The target is a MarR family transcriptional regulator from Absicoccus.

Target sequence: MNEREMFDALYLAKRIWELQPELPSGLSSGSIHILDCIDQLKTKKSVVYVSDISNFLELPRPGITKVIRQLAQMGYIKKIADAKDHRMVQVELTPNGQAVVQKYVTDYFQTIEKKLSNVSETSIHQMAQTIEQIYQVLCKGEK

Starting minibinder: SMSISEIMREASREAFREAYRIQRERNGGNDEDSIEAAANIDDEEFAAFSLLFFLRLLAERERER

Backbone model:
Amino acid sequence: MNEREMFDALYLAKRIWELQPELPSGLSSGSIHILDCIDQLKTKKSVVYVSDISNFLELPRPGITKVIRQLAQMGYIKKIADAKDHRMVQVELTPNGQAVVQKYVTDYFQTIEKKLSNVSETSIHQMAQTIEQIYQVLCKGEK
Amino acid sequence: SMSISEIMREASREAFREAYRIQRERNGGNDEDSIEAAANIDDEEFAAFSLLFFLRLLAERERER
């Protein structure tokens, strides 16, 4: 009976994650979170460079530069040459980039946080640890 | 301590790093291709990584009190 209850709960968890809003055509979850990185850095810095994004994500700069170029081509990012050092490229979100981050990250995560406010954090934490333990046993083939 | 929304944002960053690690292994260590591939992974796969790291970060927050 505990096994059935476990699988029923896991099915519900899958259903919950499927409630995430469908993204705009051509834009992926990974790319949206790069836009969010720029939005977060802007709260801490007056100017955001590509190198700041690379450092914040702890990922190599050349790949970040490529993704930034793609997002700029889609109209979500504006690239600005730095007046003091033209090797440095400033980045800003366009109004479309800001709107995407606001809808699919900021508002979405805050809605989840509000909806979960009456759910015990201890229970959520215990669920998280139990799911991780189950994953290690069943999917990694150990212990 | 971090709010739930802050933990979700951190989990998304960790999910991106994990996607990069997987793509790097597939792409023979090419960073540019691997980050591009990580940015464009399937949304369902990204969501699964995000959930995993969200749960792990929640576990860490409770231990720190």
């Amino acid at each position: 009976m505990n096994e059935r209850e476990m699988f029923d709960a896991l099915y519900l968890a899958k259903r919950i994650w499927e409630l995430q809003p469908e993204l705009p055509s051509g834009l992926s979850s990974g790319s949206i979170h790069i836009l969010d990185c720029i939005d977060q850095l802007k709260t801490k810095k007056s100017v955001v460079y590509v190198s700041d994004i690379s450092n914040f994500l702890e990922l190599p700069r050349p790949g970040i530069t490529k993704v930034i170029r793609q997002l700029a081509q889609m109209g979500y990012i504006k690239k600005i040459a730095d007046a003091k050092d033209h090797r440095m490229v400033q980045v800003e979100l366009t109004p479309n980039g800001q709107a995407v981050v606001q809808k699919y990250v900021t508002d979405y995560f805050q809605t989840i946080e509000k909806k979960l406010s009456n759910v015990s954090e201890t229970s959520i934490h215990q669920m998280a640890q139990t799911i991780e333990q189950i994953y290690q046993v069943l999917c990694k083939g150990e212990k | 301590s971090m709010s739930i929304s802050e933990i979700m944002r951190e989990a998304s960053r960790e999910a991106f790093r994990e996607a990069y690690r997987i793509q790097r292994e597939r792409n023979g260590g090419n960073d540019e291709d691997s980050i591009e591939a990580a940015a464009n992974i399937d949304d369902e796969e990204f969501a699964a990584f995000s959930l995993l790291f969200f749960l792990r970060l929640l576990a860490e927050r409770e231990r720190e009190r």

Every structure and binding outcome described here was predicted by computer, and none was measured.

The first variant, L51->F + R61->N, left predicted affinity about where it started. In the binder's third helix, L51 lay against the target's W17, and the larger phenylalanine reached A13 as well. Replacing R61 removed a salt bridge to the target's E121, but the binder's R65 formed one instead, which may have offset the loss. The starting design remained the current lead.

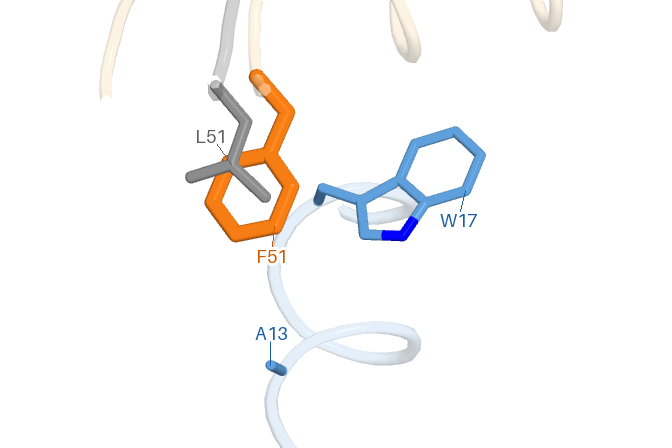
L51->F beside the target's A13 and W17, with the old side chain in gray, the new one in orange and target residues in blue. Throughout, dashed lines are the polar contacts of just the one model drawn; only those that persist from model to model count as bonds in the text.

Y20->F + L58->F made no real difference to predicted binding and was set aside. Position 20, in the first helix, rested on the target's L59 and P60 with or without its hydroxyl. In the third helix, L58 had a backbone hydrogen bond to the target's H125, whereas phenylalanine lay against E121, I124 and H125.

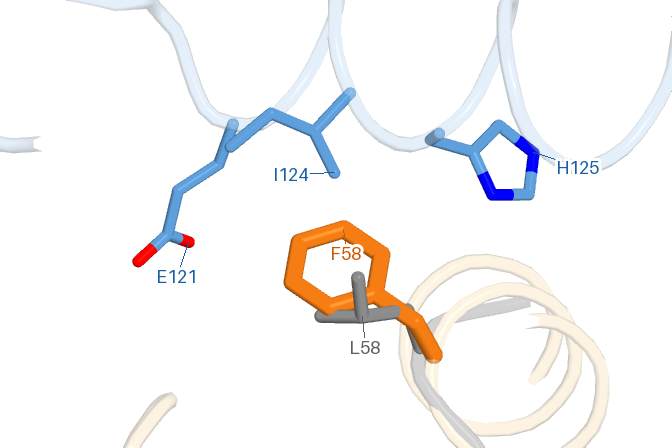
L58->F with the target's E121, I124 and H125.

R9->M, in the first helix, was predicted to weaken binding and was dropped. The arginine had formed a salt bridge with the target's D36 while lying along V105 and F109. Methionine offers a long nonpolar chain but no charge, so losing that pairing is a plausible cause. This variant could not be placed reliably on the target, however, leaving its contacts uncertain.

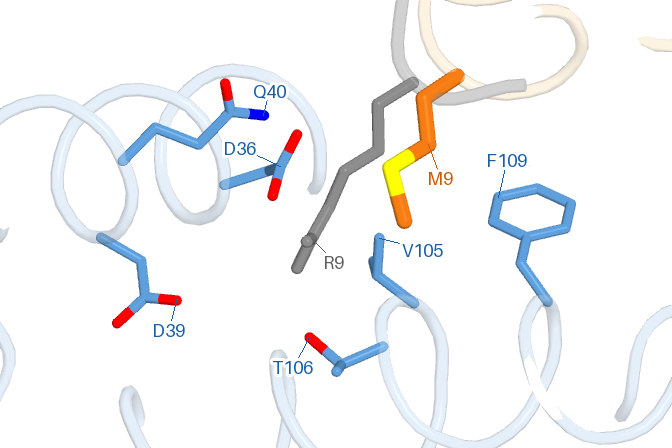
R9->M near the target's D36, D39, Q40, V105, T106 and F109.

With E36->V + A59->V, predicted affinity rose. The binder's E36, in the second helix, had made a salt bridge to the target's K66 and a hydrogen bond to Q70, and valine kept only a simple contact with K66. In the third helix, A59 had just grazed the target's H125, while V59 settled against A128. Added nonpolar contact may have outweighed the lost polar bonds, which are often worth little when exposed to water, but neither mutation can be credited alone. The pair became the current lead.

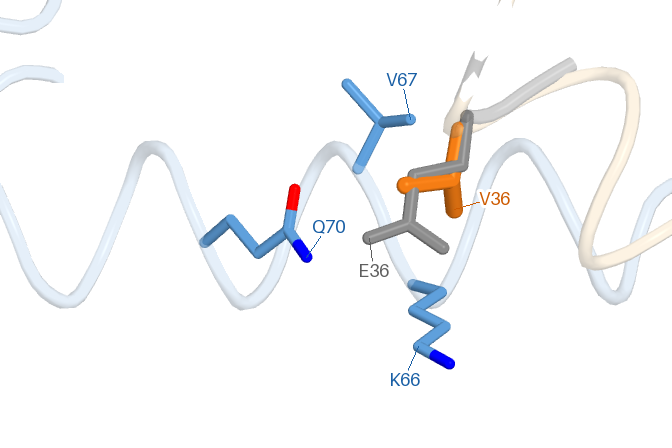
E36->V with the target's K66, V67 and Q70.

Predicted affinity increased with I35->V, which was carried forward. This second-helix residue sat against the target's L59, P60, G63 and I64, and valine reached them all despite being one carbon smaller. The binder's E32 also gained contact with P62. Perhaps the shorter side chain let the helix settle more comfortably against this stretch of the target.

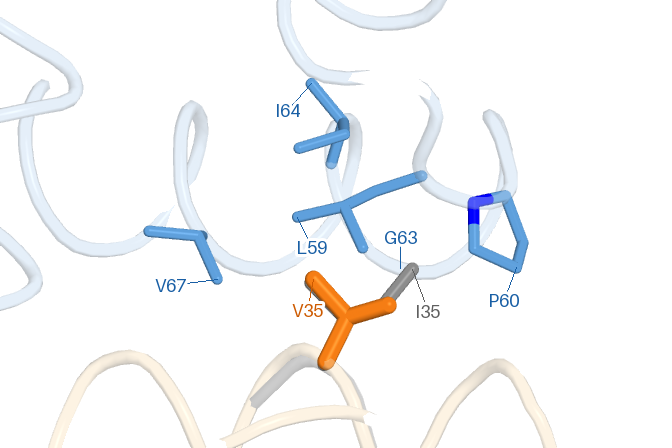
I35->V among the target's L59, P60, G63, I64 and V67.

R9->K + E32->Y lowered predicted affinity and was rejected. Lysine preserved the arginine's salt bridge to the target's D36, its hydrogen bond to T106 and its contacts with V105 and F109. In the second helix, tyrosine stayed against the target's P62 and K66 but gave up the glutamate's contact with G63 and its salt bridge to K66. That made position 32 the likelier culprit, though the pair could not settle the matter.

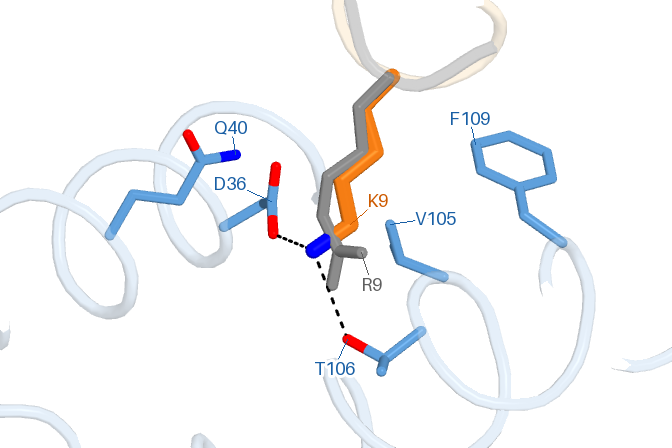
R9->K with the target's D36, Q40, V105, T106 and F109.

On its own, R9->K left predicted affinity essentially unchanged, and the current lead kept its arginine. Lysine again paired with the target's D36 and lay along V105 and F109, this time without the hydrogen bond to T106. Set beside the methionine result, this suggested that position 9 needed a positive charge more than a particular side chain. It also pointed to E32->Y as the source of the previous drop.

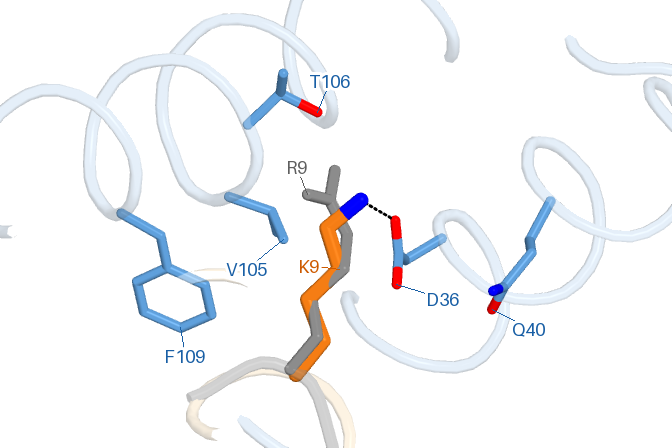
The single mutation R9->K near the target's D36, Q40, V105, T106 and F109.

S12->N + L52->R was predicted to strengthen binding, and both mutations joined the current lead. In the first helix, S12 had simply touched the target's H33, while the longer asparagine added a hydrogen bond to it. Position 52, in the third helix, had no consistent target contact as either leucine or arginine. The new bond is the most visible explanation, but the mutations were not separated, and a few contacts elsewhere along the first helix were lost.

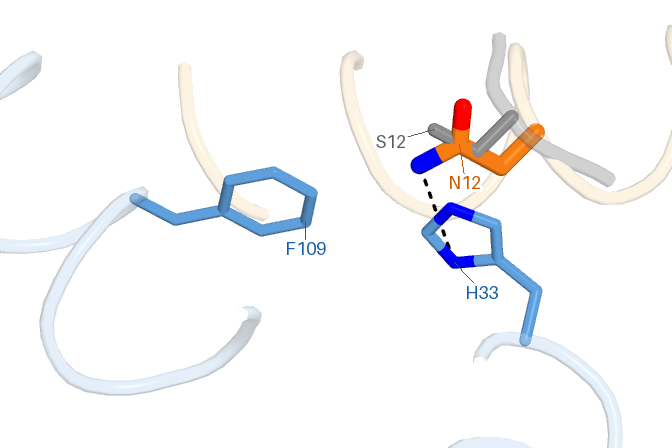
S12->N beside the target's H33 and F109.

Predicted affinity held steady with F46->W + E62->A, so neither was adopted. Both sit in the third helix. Tryptophan covered the same target residues as phenylalanine, S29, G30 and H33, so its larger ring found no new partner. Alanine at 62 retained only a faint touch on the target's H125, where glutamate had rested.

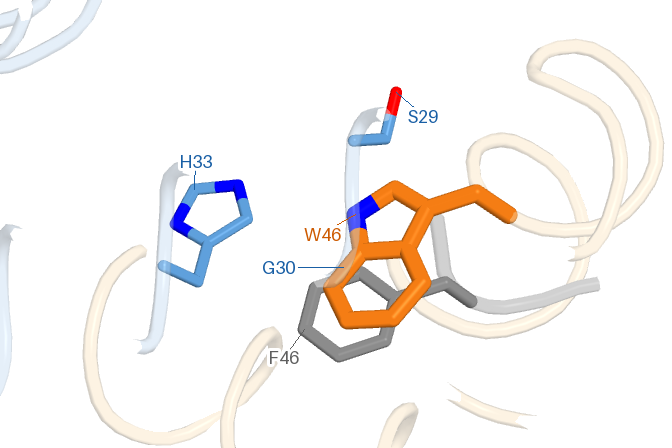
F46->W against the target's S29, G30 and H33.

E62->A alone also had no clear effect on predicted binding and was not kept. Here alanine stayed in contact with the target's H125, as glutamate had. The acidic group seemed dispensable, which made it unlikely that a gain and a loss had cancelled in the preceding pair.

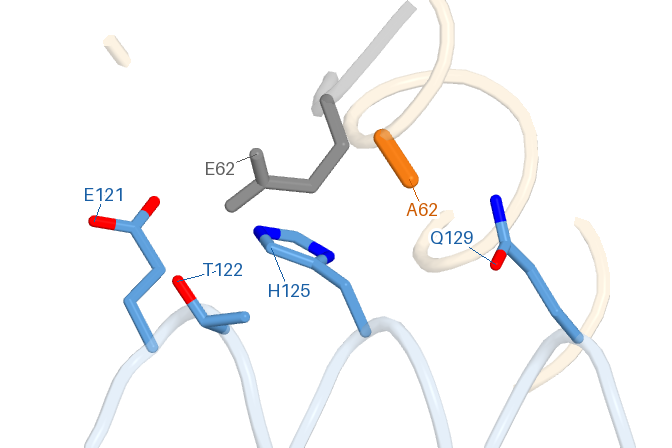
E62->A near the target's E121, T122, H125 and Q129.

After R65->Q, predicted affinity was much the same, and the current lead stood. The arginine, at the binder's C-terminal tip, had formed a salt bridge with the target's E121, which glutamine only brushed. A charge pair on a chain end that is probably mobile and wet may contribute little.

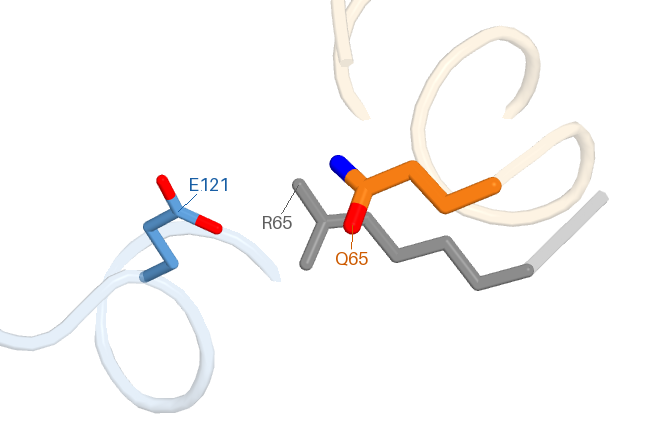
R65->Q beside the target's E121.

S3->Y + L55->I neither raised nor lowered predicted affinity appreciably. Near the binder's N-terminus, serine had hardly reached the target's E113, whereas tyrosine lay against E121 and H125 and hydrogen-bonded to the histidine. In the third helix, isoleucine met the target's A128 and I131 just as leucine had. The contacts do not explain why the tyrosine's additions brought no benefit, and the variant was left behind.

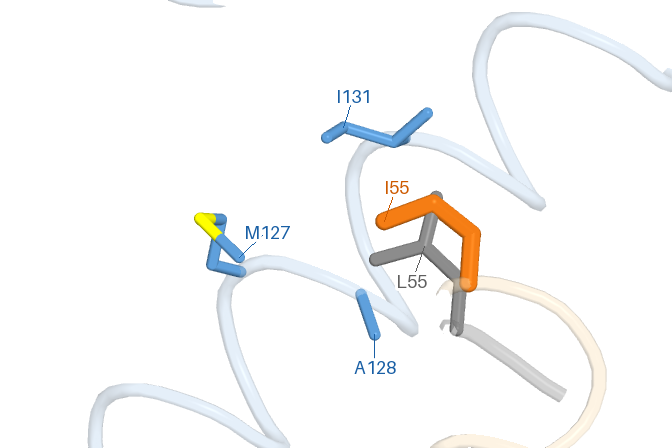
L55->I with the target's M127, A128 and I131.

V36->L was predicted to bind about as well as the current lead and did not replace it. Leucine kept valine's contact with the target's K66 and extended to V67, while the binder's neighboring V35 lost touch with I64. One contact may have been traded for another, with either nonpolar side chain suiting the site.

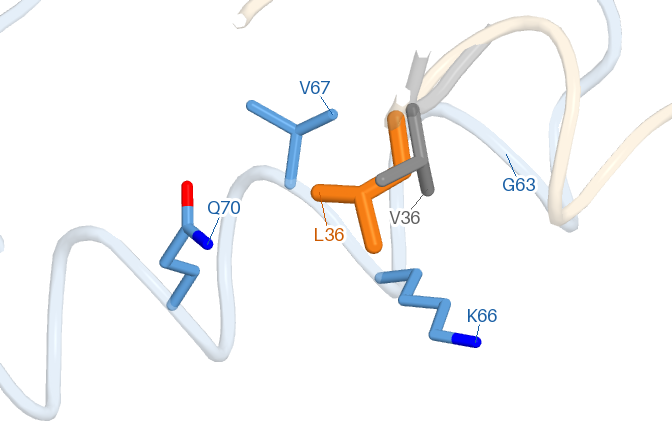
V36->L near the target's G63, K66, V67 and Q70.

Predicted affinity fell with S3->H + N12->T, and the pair was discarded. Histidine at position 3 was as marginal a partner for the target's E113 as serine had been. Threonine at 12 still touched the target's H33 but lacked asparagine's hydrogen bond, and its branched side chain is also generally a poor fit for helices. Position 12 is therefore the more likely cause, although the two changes were only tested together.

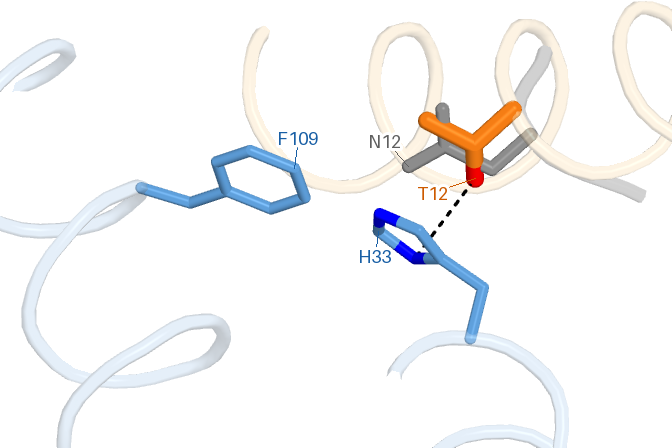
N12->T beside the target's H33 and F109.

F16->L increased predicted affinity and entered the current lead. In the first helix, phenylalanine had lain against the target's I34 and L59, while leucine contacted G30 instead. Glycine has no side chain and lets a partner approach the backbone closely, so the smaller leucine may have fitted more easily there. The contacts alone do not account for the gain.

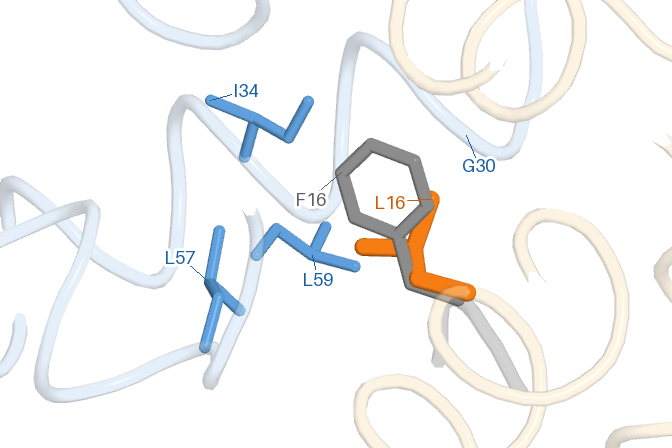
F16->L among the target's G30, I34, L57 and L59.

F46->L produced little change in predicted affinity and was not retained. Leucine kept the contact with the target's S29 but lost the ring's contacts with G30 and H33. The binder's L16 picked up H33, and R13 gained a hydrogen bond to the target's Q40, possibly compensating. The bond from the binder's N12 to H33 also disappeared, a hint that it was not indispensable.

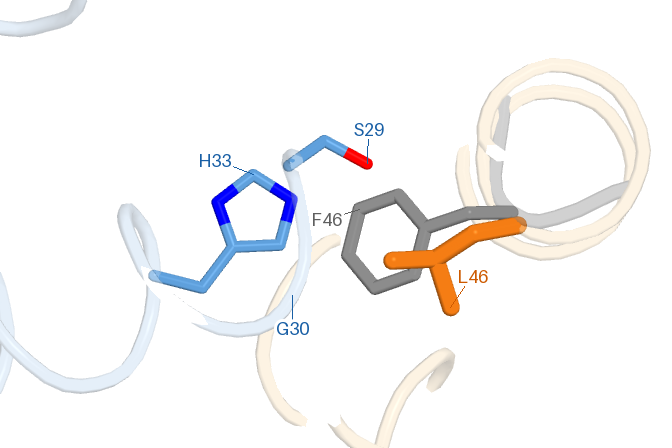
F46->L with the target's S29, G30 and H33.

Tried on the updated lead, E62->A once more left predicted affinity level and was not adopted. Both glutamate and alanine touched the target's H125, again suggesting that this position had little need of a long or charged side chain.

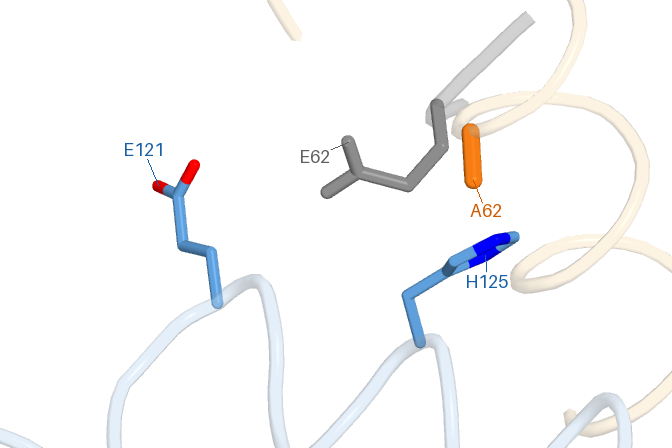
E62->A near the target's E121 and H125.

The best design overall carried S12->N + F16->L + I35->V + E36->V + L52->R + A59->V. Its predicted affinity was far higher than that of the starting design, and its interface was modelled with confidence.

Final minibinder: SMSISEIMREANREALREAYRIQRERNGGNDEDSVVAAANIDDEEFAAFSLRFFLRLLVERERER

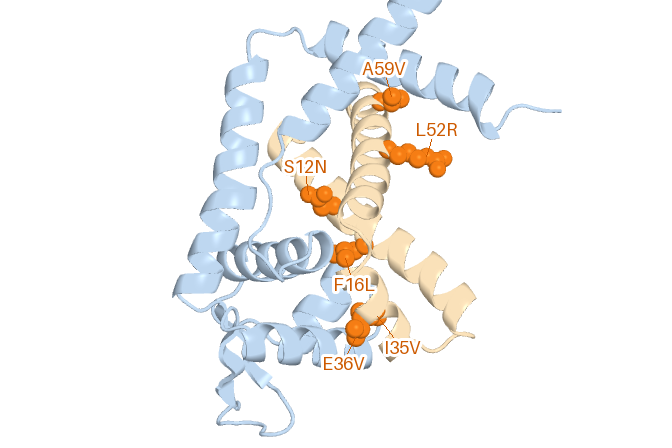
The whole final complex, with the target in pale blue, the binder in pale orange and the side chains that differ from the start as orange spheres.

For this target, the predictions favor a binder that combines compact nonpolar side chains with a few well-placed charges. On the first helix, they favor arginine or lysine at position 9 opposite the target's D36, asparagine at 12 beside H33, and leucine over phenylalanine at 16 against G30. On the second, they favor valine at 35 against the target's L59, P60, G63 and I64, and glutamate at 32 near K66, with valine or leucine acceptable at 36. The third helix presents nonpolar residues to the target's W17 from position 51, and to the surface around A128 from 55, 58 and 59. The preferences at 12, 32, 36 and 59 are less certain because they rest on paired mutations.

Other contacts in the final model were never tested directly, including the binder's M8 against the target's F109 and I112, R17 bonded to the backbone of F56 and L57, and D43 bonded to S29.

The predictions argue against removing the positive charge at binder position 9 and, more tentatively, against tyrosine at 32 or threonine at 12. Extra bulk at 46, 51 or 58 brought no evident predicted gain, and the charges at 61, 62 and 65 appeared optional. Close fit along the target's surface seemed to matter more than larger side chains or extra contacts at the binder's ends.